Target: an IPExxxVDY family protein from Ekhidna.

Target sequence: MKKTKLDGGYSLDFDLIGLVCNKKEYKLAWHLNEAMKISLKKQDDIRISYADNTSILISNYLFETDYLQIELLQNKLVGGGSMKNQLLIPELKQFDFLLKFKDETEELTSENVSAIIKGIPIIEYAMRLNFDTLKSKENLLY

Starting binder sequence: GIQALKSLISKLKRKRSRRKARRFLSATYYAMSEGSAIDAAQLLQVGLNLARRKLYRELKGLPDDDDEDEDEDDEDDDDQ

Predicted structure:
């Protein structure tokens, strides 16, 4: 009899970058695609449901290969849930978008991604974020 | 640094310019609270540069630069 558990050394397997950008989501996705040579595409909103029957909706773009997953997430929640004027990560209210990515080959790092996206004219700032210190970090575990 | 940004913000008459500069001040404080001194310094410098550019444009009577998407109702045309 074996207890299934997540690997204890698997605490944060994705990288998180906060983006300050006052442009619309689709424009940001276009510029990211050009700069990073990827193909982010709008997906259906991500729904997170909680035990008290509340839910949130997250606007997202996704690029995915066998080894790489990149998500562009809007910090302003979609108004399909019971909460309005809410943020995905309220303690990060100064960031308009979050870039969440995981590269199984470990060749793509927060450092290289930050360097690339800091060259994008419409991104006013990009900052690597520490997932472990976020109070609302469970909203990123879907 | 931080006092210089606060001073520039107080001189900006355009509401959108003040709001933008204040976001960088807030982001600077956030980076400081996370112990990210390099990001705090960089965010402060970005904020200072932005506030100086906005103030210069105000003083010269120039229109606000390429920030119109944030509060504008324009979905942005497809080929401009």
């Amino acid at each position: 009899m074996k207890k299934t558990k997540l690997d204890g050394g698997y605490s944060l397997d994705f990288d998180l970058i906060g983006l300050v950008c006052n442009k619309k989501e689709y424009k940001l996705a276009w510029h990211l695609n050009e700069a990073m040579k990827i193909s982010l595409k709008k997906q259906d909103d991500i729904r997170i449901s909680y035990a008290d029957n509340t839910s949130i909706l997250i606007s997202n773009y996704l690029f995915e290969t066998d080894y790489l997953q990149i998500e562009l997430l809007q910090n302003k929640l979609v108004g399909g849930g019971s909460m309005k004027n809410q943020l995905l990560i309220p303690e990060l209210k100064q960031f308009d978008f979050l870039l969440k990515f995981k590269d199984e080959t470990e060749e793509l790092t927060s450092e290289n991604v930050s360097a690339i996206i800091k060259g994008i004219p419409i991104i006013e700032y990009a900052m690597r974020l520490n997932f472990d210190t976020l109070k609302s970090k469970e909203n990123l575990l879907y | 640094g931080i006092q210089a940004l606060k001073s520039l913000i107080s001189k900006l008459k355009r509401k959108r310019s003040r709001r933008k500069a204040r976001r960088f001040l807030s982001a600077t404080y956030y980076a400081m609270s996370e112990g990210s001194a390099i990001d705090a310094a960089q965010l402060l410098q970005v904020g200072l540069n932005l506030a100086r550019r906005k103030l210069y444009r105000e003083l010269k009577g120039l229109p606000d630069d390429d920030d119109e998407d944030e509060d504008e109702d324009d979905e942005d045309d497809d080929d401009q």

Nothing here has been assayed: every structure and every effect on binding is a model's prediction.

## Candidate 1: Ala27→Ser

Q: Does Ala27→Ser, in binder helix 2, enhance predicted affinity over the starting design?

A: No, it diminishes it. Ala27 rests against the target's Gln94, whereas the serine variant has no reliable bound pose. A hydroxyl may be costly to bury here, and serine also favors helices less than alanine does. The starting design remains the template, the best design so far and the basis for the next swap.

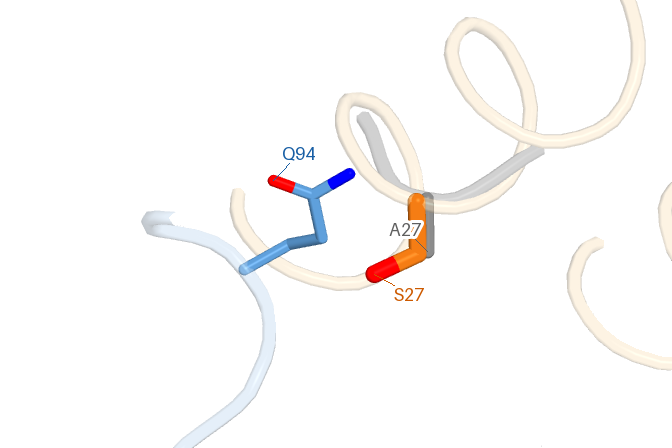
Ala27→Ser beside target Gln94, with the old side chain gray, the new one orange and the target blue. Here and below, any dashes link polar atoms that lie close in one sampled model; the description keeps to bonds found in a majority of the models.

## Candidate 2: Lys20→Arg

Q: Classify the predicted effect of Lys20→Arg, in helix 2, on affinity: enhancing, neutral or detrimental?

A: Strongly enhancing. Arginine keeps lysine's salt bridge to target Glu124 and also lies against target Asn22. Its broad, flat guanidinium group probably supplies packing surface along with the charge. This candidate becomes the template.

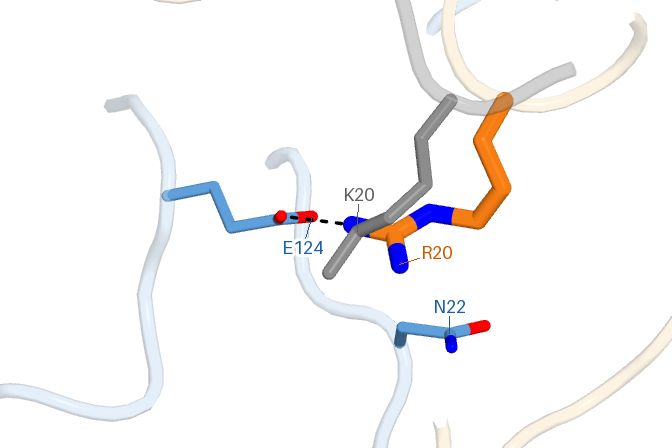
Lys20→Arg with target Asn22 and Glu124.

## Candidate 3: Asp39→Tyr

Q: True or false: relative to the template, Asp39→Tyr in helix 3 is expected to favor binding.

A: False; it is expected to disfavor binding greatly. Asp39 hydrogen-bonds to target Tyr125 and sits against both that ring and target Met127. With tyrosine, the binder cannot be placed with confidence, perhaps because a large ring does not fit where the short polar group does.

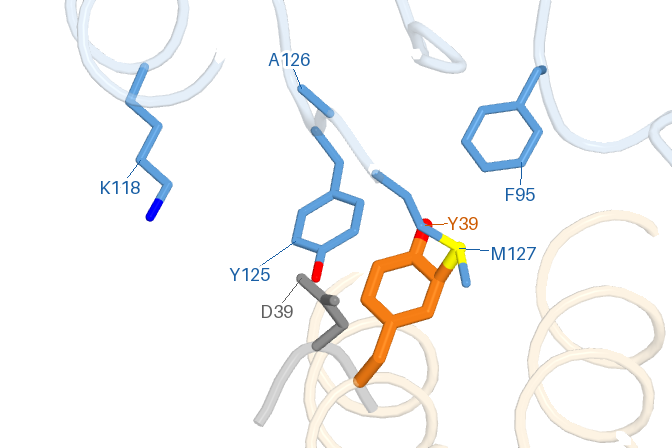
Asp39→Tyr amid target residues including Lys118, Tyr125 and Met127.

## Candidate 4: Glu34→His

Q: How does Glu34→His, in helix 2, rate for modelled binding?

A: Harmful, most likely. Glu34 makes a hydrogen bond to target Thr133, while histidine only grazes that residue and target Met127. The shorter, stiffer side chain seems unable to put a polar atom where the bond requires it.

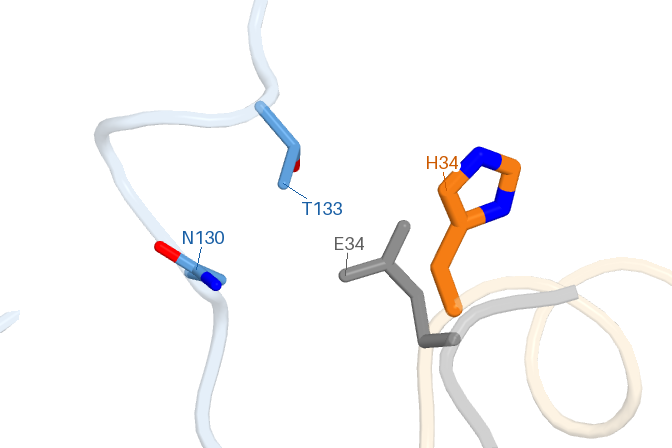
Glu34→His near target Asn130 and Thr133.

## Candidate 5: Ala31→Ile

Q: How does Ala31→Ile, in helix 2, affect the computed favorability of binding?

A: It goes down sharply. The methyl group of Ala31 nestles against target Met127, and isoleucine yields no dependable complex. The likely reason is that the helix approaches too closely here to admit a branched side chain, however hydrophobic.

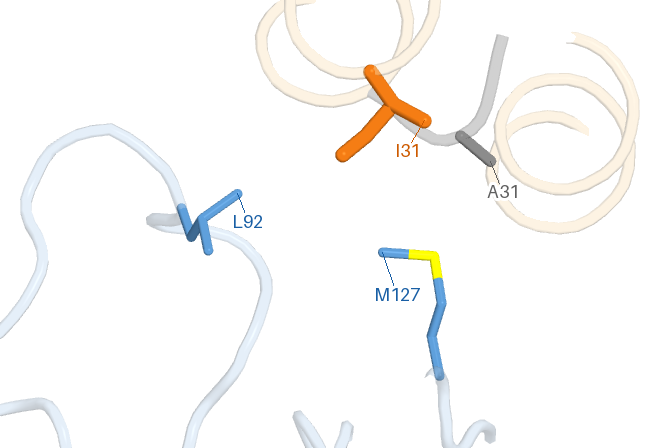
Ala31→Ile with target Leu92 and Met127.

## Candidate 6: Glu70→Asn

Q: Does Glu70→Asn, in a loop of the binder's acidic tail, enhance predicted affinity over the template?

A: No, the two are comparable. Glu70 only brushes target Asn22 and Lys24, so there is apparently little to lose when asparagine finds no lasting partner. Binder Arg23 gains a hydrogen bond to the backbone of target Lys93, without net benefit. The swap is not kept.

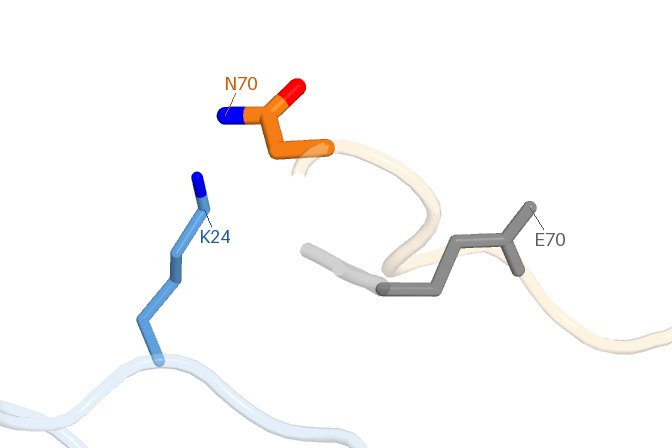
Glu70→Asn near target Lys24, with the old binder laid onto the new pose.

## Candidate 7: Glu34→Tyr

Q: Is the modelled effect of Glu34→Tyr on affinity enhancing, neutral or detrimental?

A: Detrimental. Tyrosine leans on target Thr133 but does not reproduce glutamate's hydrogen bond. Elsewhere, binder Asp39 stops packing against target Tyr125, and binder Glu70 settles against target Lys24. Ring contact appears to be a poor trade for a polar bond at this site.

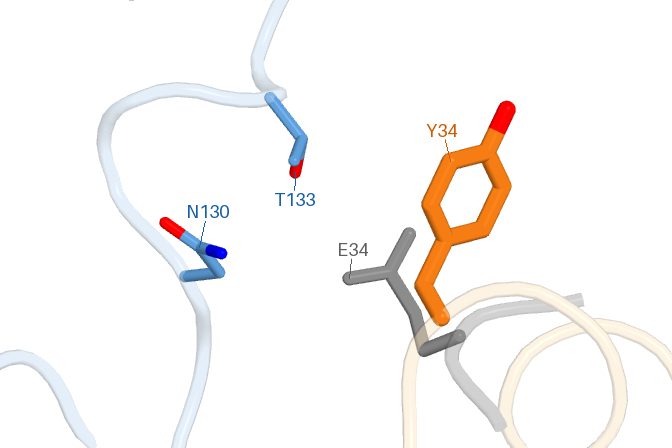
Glu34→Tyr beside target Asn130 and Thr133.

## Candidate 8: Tyr30→Ser

Q: True or false: Tyr30→Ser, in helix 2, is predicted to favor binding relative to the template.

A: False; predicted binding is far weaker. Tyr30 lies across a largely hydrophobic target patch formed by Leu92, Gln94, Phe95, Met127 and Leu129. Serine is too small to cover that surface, and no convincing pose emerges, suggesting that the ring anchors the binder.

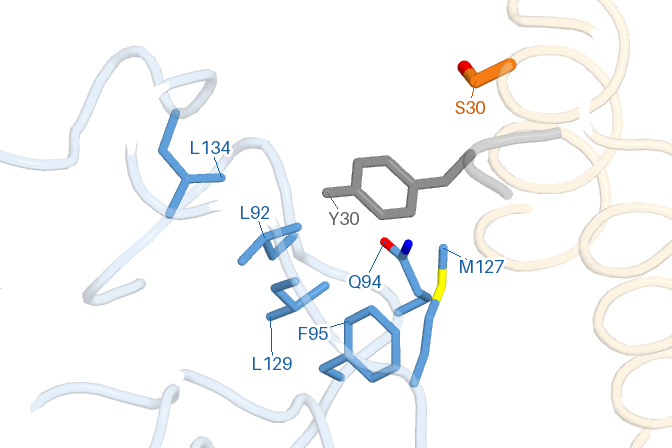
Tyr30→Ser among target Leu92, Gln94, Phe95, Met127, Leu129 and Leu134.

## Candidate 9: Arg23→Ser

Q: How does Arg23→Ser, in helix 2, rate for predicted binding?

A: Very harmful, most likely. Arg23 forms a salt bridge with target Asp96. Serine has neither the charge nor the reach to do so, which may explain why the binder's placement becomes uncertain.

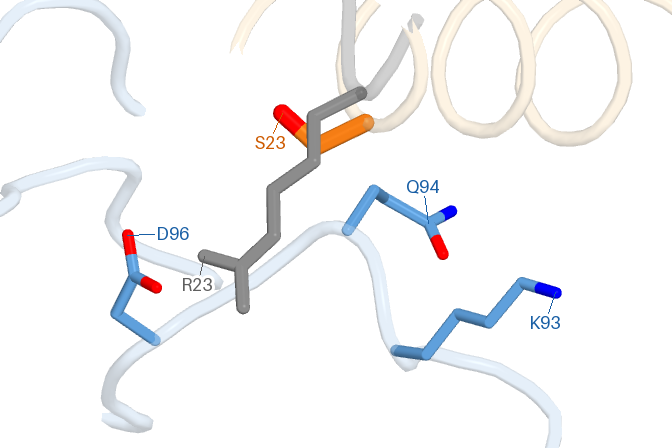
Arg23→Ser with target Lys93, Gln94 and Asp96.

## Candidate 10: Glu34→Phe

Q: What does Glu34→Phe do to the computed favorability of binding?

A: It drops steeply. Phenylalanine touches target Thr133 but has no polar side-chain atom to replace glutamate's hydrogen bond. Binder Arg20 also loses its packing against target Asn22. Either feature could explain why this swap fares worse than histidine or tyrosine.

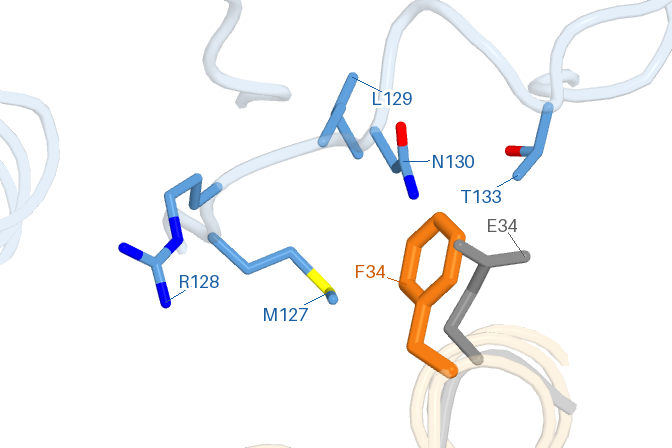
Glu34→Phe near target residues including Met127, Asn130 and Thr133.

## Candidate 11: Arg23→Tyr

Q: Does the Arg23→Tyr variant show higher predicted affinity than the template?

A: No, much lower. Tyrosine rests on target Lys93 and Gln94, giving up the salt bridge to target Asp96. Binder Arg20 picks up a bridge to that aspartate, while binder Tyr30 loses contact with Gln94. Taken with the serine result, this suggests that position 23 needs its own positive charge.

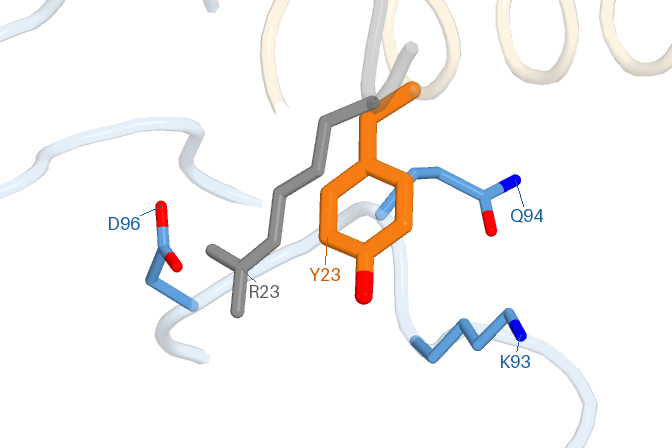
Arg23→Tyr beside target Lys93, Gln94 and Asp96.

## Candidate 12: Asp71→Glu

Q: Classify Asp71→Glu, in the tail loop, by its predicted effect on affinity: enhancing, neutral or detrimental?

A: Neutral. Asp71 has a salt bridge to target Lys76, whereas glutamate merely skims target Lys24. A bridge made from a presumably mobile, water-exposed loop may be worth little. The template keeps aspartate.

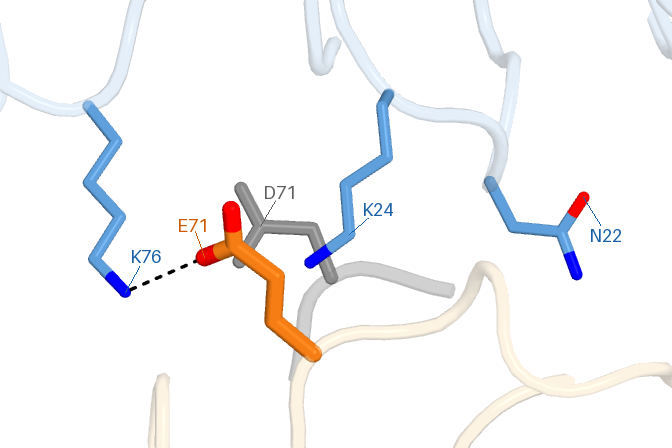
Asp71→Glu with target Asn22, Lys24 and Lys76.

## Candidate 13: Glu75→Phe

Q: True or false: Glu75→Phe, in helix 4 within the tail, is expected to favor binding over the template.

A: False; expected binding is about the same. Glu75 has no persistent partner, and phenylalanine comes to lie against target Gln86. That contact with a polar side chain probably buries too little hydrophobic surface to matter. The template is unchanged.

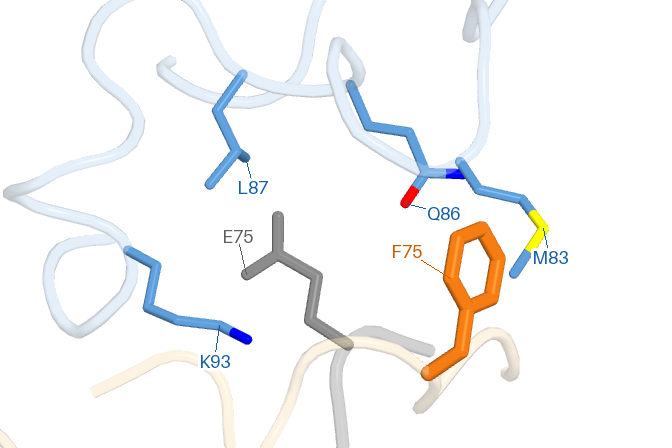
Glu75→Phe near target Met83, Gln86, Leu87 and Lys93.

## Candidate 14: Gln42→Phe

Q: How does Gln42→Phe, in helix 3, rate for modelled binding?

A: Very harmful, most likely. Gln42 both packs against and hydrogen-bonds to target Tyr125, and the phenylalanine variant has no trustworthy bound arrangement. As at binder position 39, a ring may crowd this part of the target, although added bulk and lost polarity cannot be separated here.

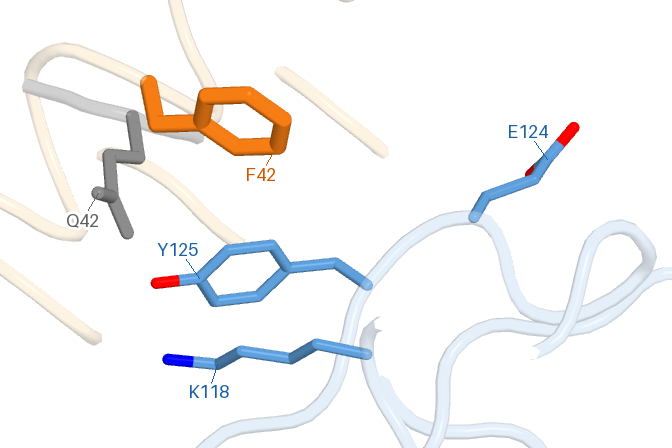
Gln42→Phe with target Lys118, Glu124 and Tyr125.

## Candidate 15: Arg23→Lys

Q: How is the computed favorability of binding affected by Arg23→Lys?

A: It goes up. Unlike serine or tyrosine, lysine preserves the salt bridge to target Asp96, and it adds packing against target Gln94. Its slimmer, flexible chain may deliver the charge with a better fit. This candidate becomes the template, carrying Arg20 and Lys23.

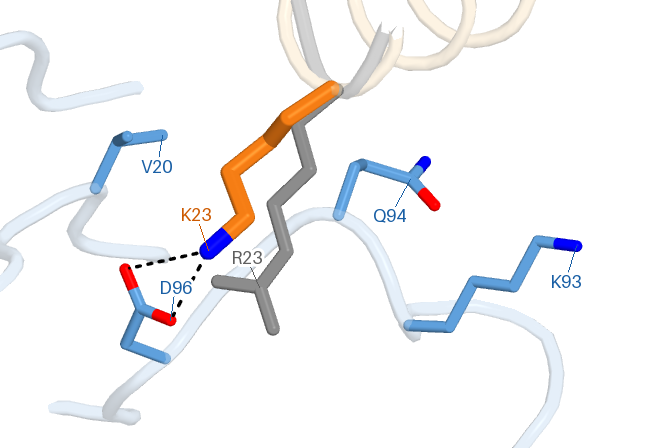
Arg23→Lys among target Val20, Lys93, Gln94 and Asp96.

## Candidate 16: Phe24→Tyr

Q: Does Phe24→Tyr, in helix 2, enhance predicted affinity over the template?

A: No, it diminishes it. Both rings contact target Val20, but tyrosine replaces packing against target Glu124 with a hydrogen bond to it. The contacts alone do not explain the loss. Possibly, stripping water from the hydroxyl costs more than the new bond repays.

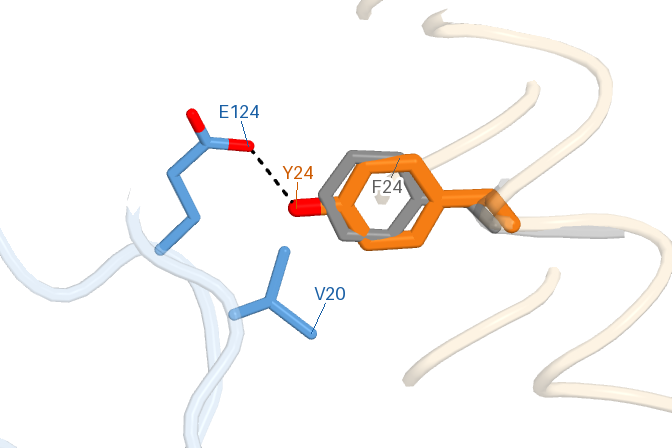
Phe24→Tyr beside target Val20 and Glu124.

## Candidate 17: Glu34→Gln

Q: Is Glu34→Gln enhancing, neutral or detrimental to modelled affinity?

A: Neutral. Glutamine matches glutamate's length and retains the hydrogen bond to target Thr133. Since all three ring substitutions lose that bond and fare worse, reach and hydrogen bonding seem to count for more than charge. The template keeps Glu34.

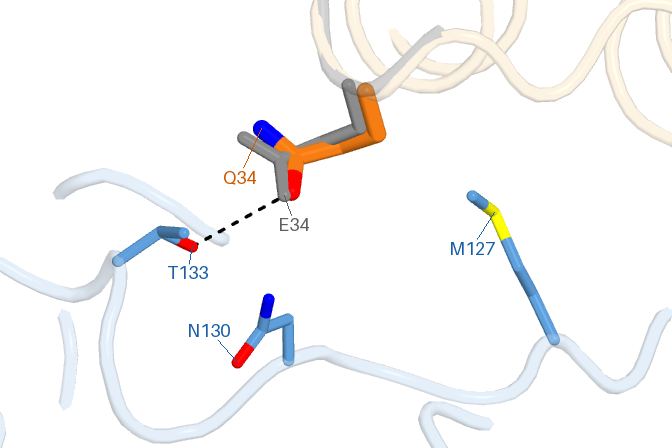
Glu34→Gln with target Met127, Asn130 and Thr133.

## Candidate 18: Leu43→Ala

Q: True or false: relative to the template, Leu43→Ala in helix 3 is predicted to favor binding.

A: True. Like leucine, alanine contacts target Tyr125, and binder Phe24 and Ala27 now reach that ring too. Binder Ser26 gains a hydrogen bond to target Gln94. In exchange, binder Asp39 and Gln42 give up their earlier hydrogen bonds to Tyr125, and Asp39 no longer packs against it. The smaller side chain may let helix 2 settle closer to the target. The swap is kept.

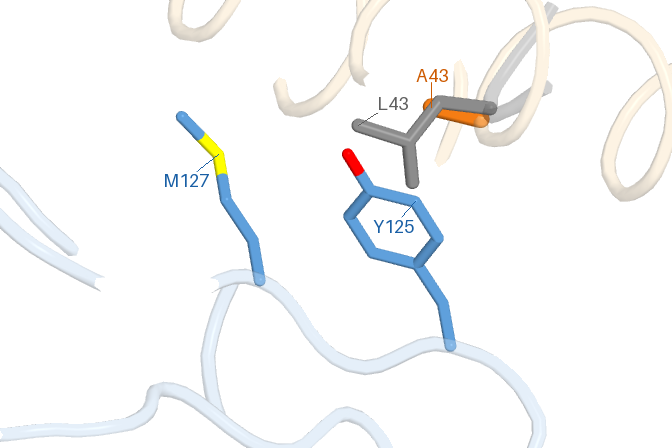
Leu43→Ala beside target Tyr125 and Met127.

## What the predictions favor

The best design of the series combines Lys20→Arg, Arg23→Lys and Leu43→Ala. Its interface is modelled with confidence, and its predicted binding is far better than that of the starting design.

Final binder sequence: GIQALKSLISKLKRKRSRRRARKFLSATYYAMSEGSAIDAAQALQVGLNLARRKLYRELKGLPDDDDEDEDEDDEDDDDQ

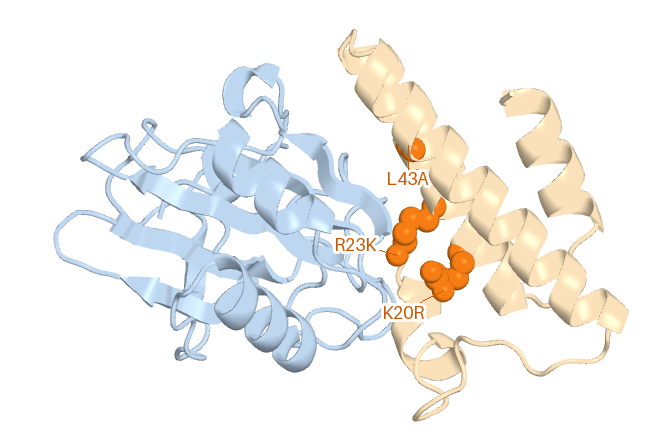
The whole final complex, with the target pale blue, the binder pale orange and side chains that differ from the start as orange spheres.

The predictions favor an interface carried mainly by binder helix 2. Tyr30 covers the target's patch of Leu92, Phe95 and Met127, while position 24 prefers phenylalanine to tyrosine against target Val20. Two positive charges meet target acids: arginine at 20 for Glu124 and lysine at 23 for Asp96. Position 34 suits glutamate or glutamine, either of which can hydrogen-bond to target Thr133. Alanine is favored at binder positions 27, 31 and 43, next to target Gln94, Met127 and Tyr125.

The predictions argue against removing the binder's charge at 23 or its ring at 30, adding a hydroxyl at 24 or 27, adding bulk at 31, and putting aromatic rings in place of the polar residues at 34, 39 or 42. The swaps tried in the acidic tail, at 70, 71 and 75, make little difference to predicted binding.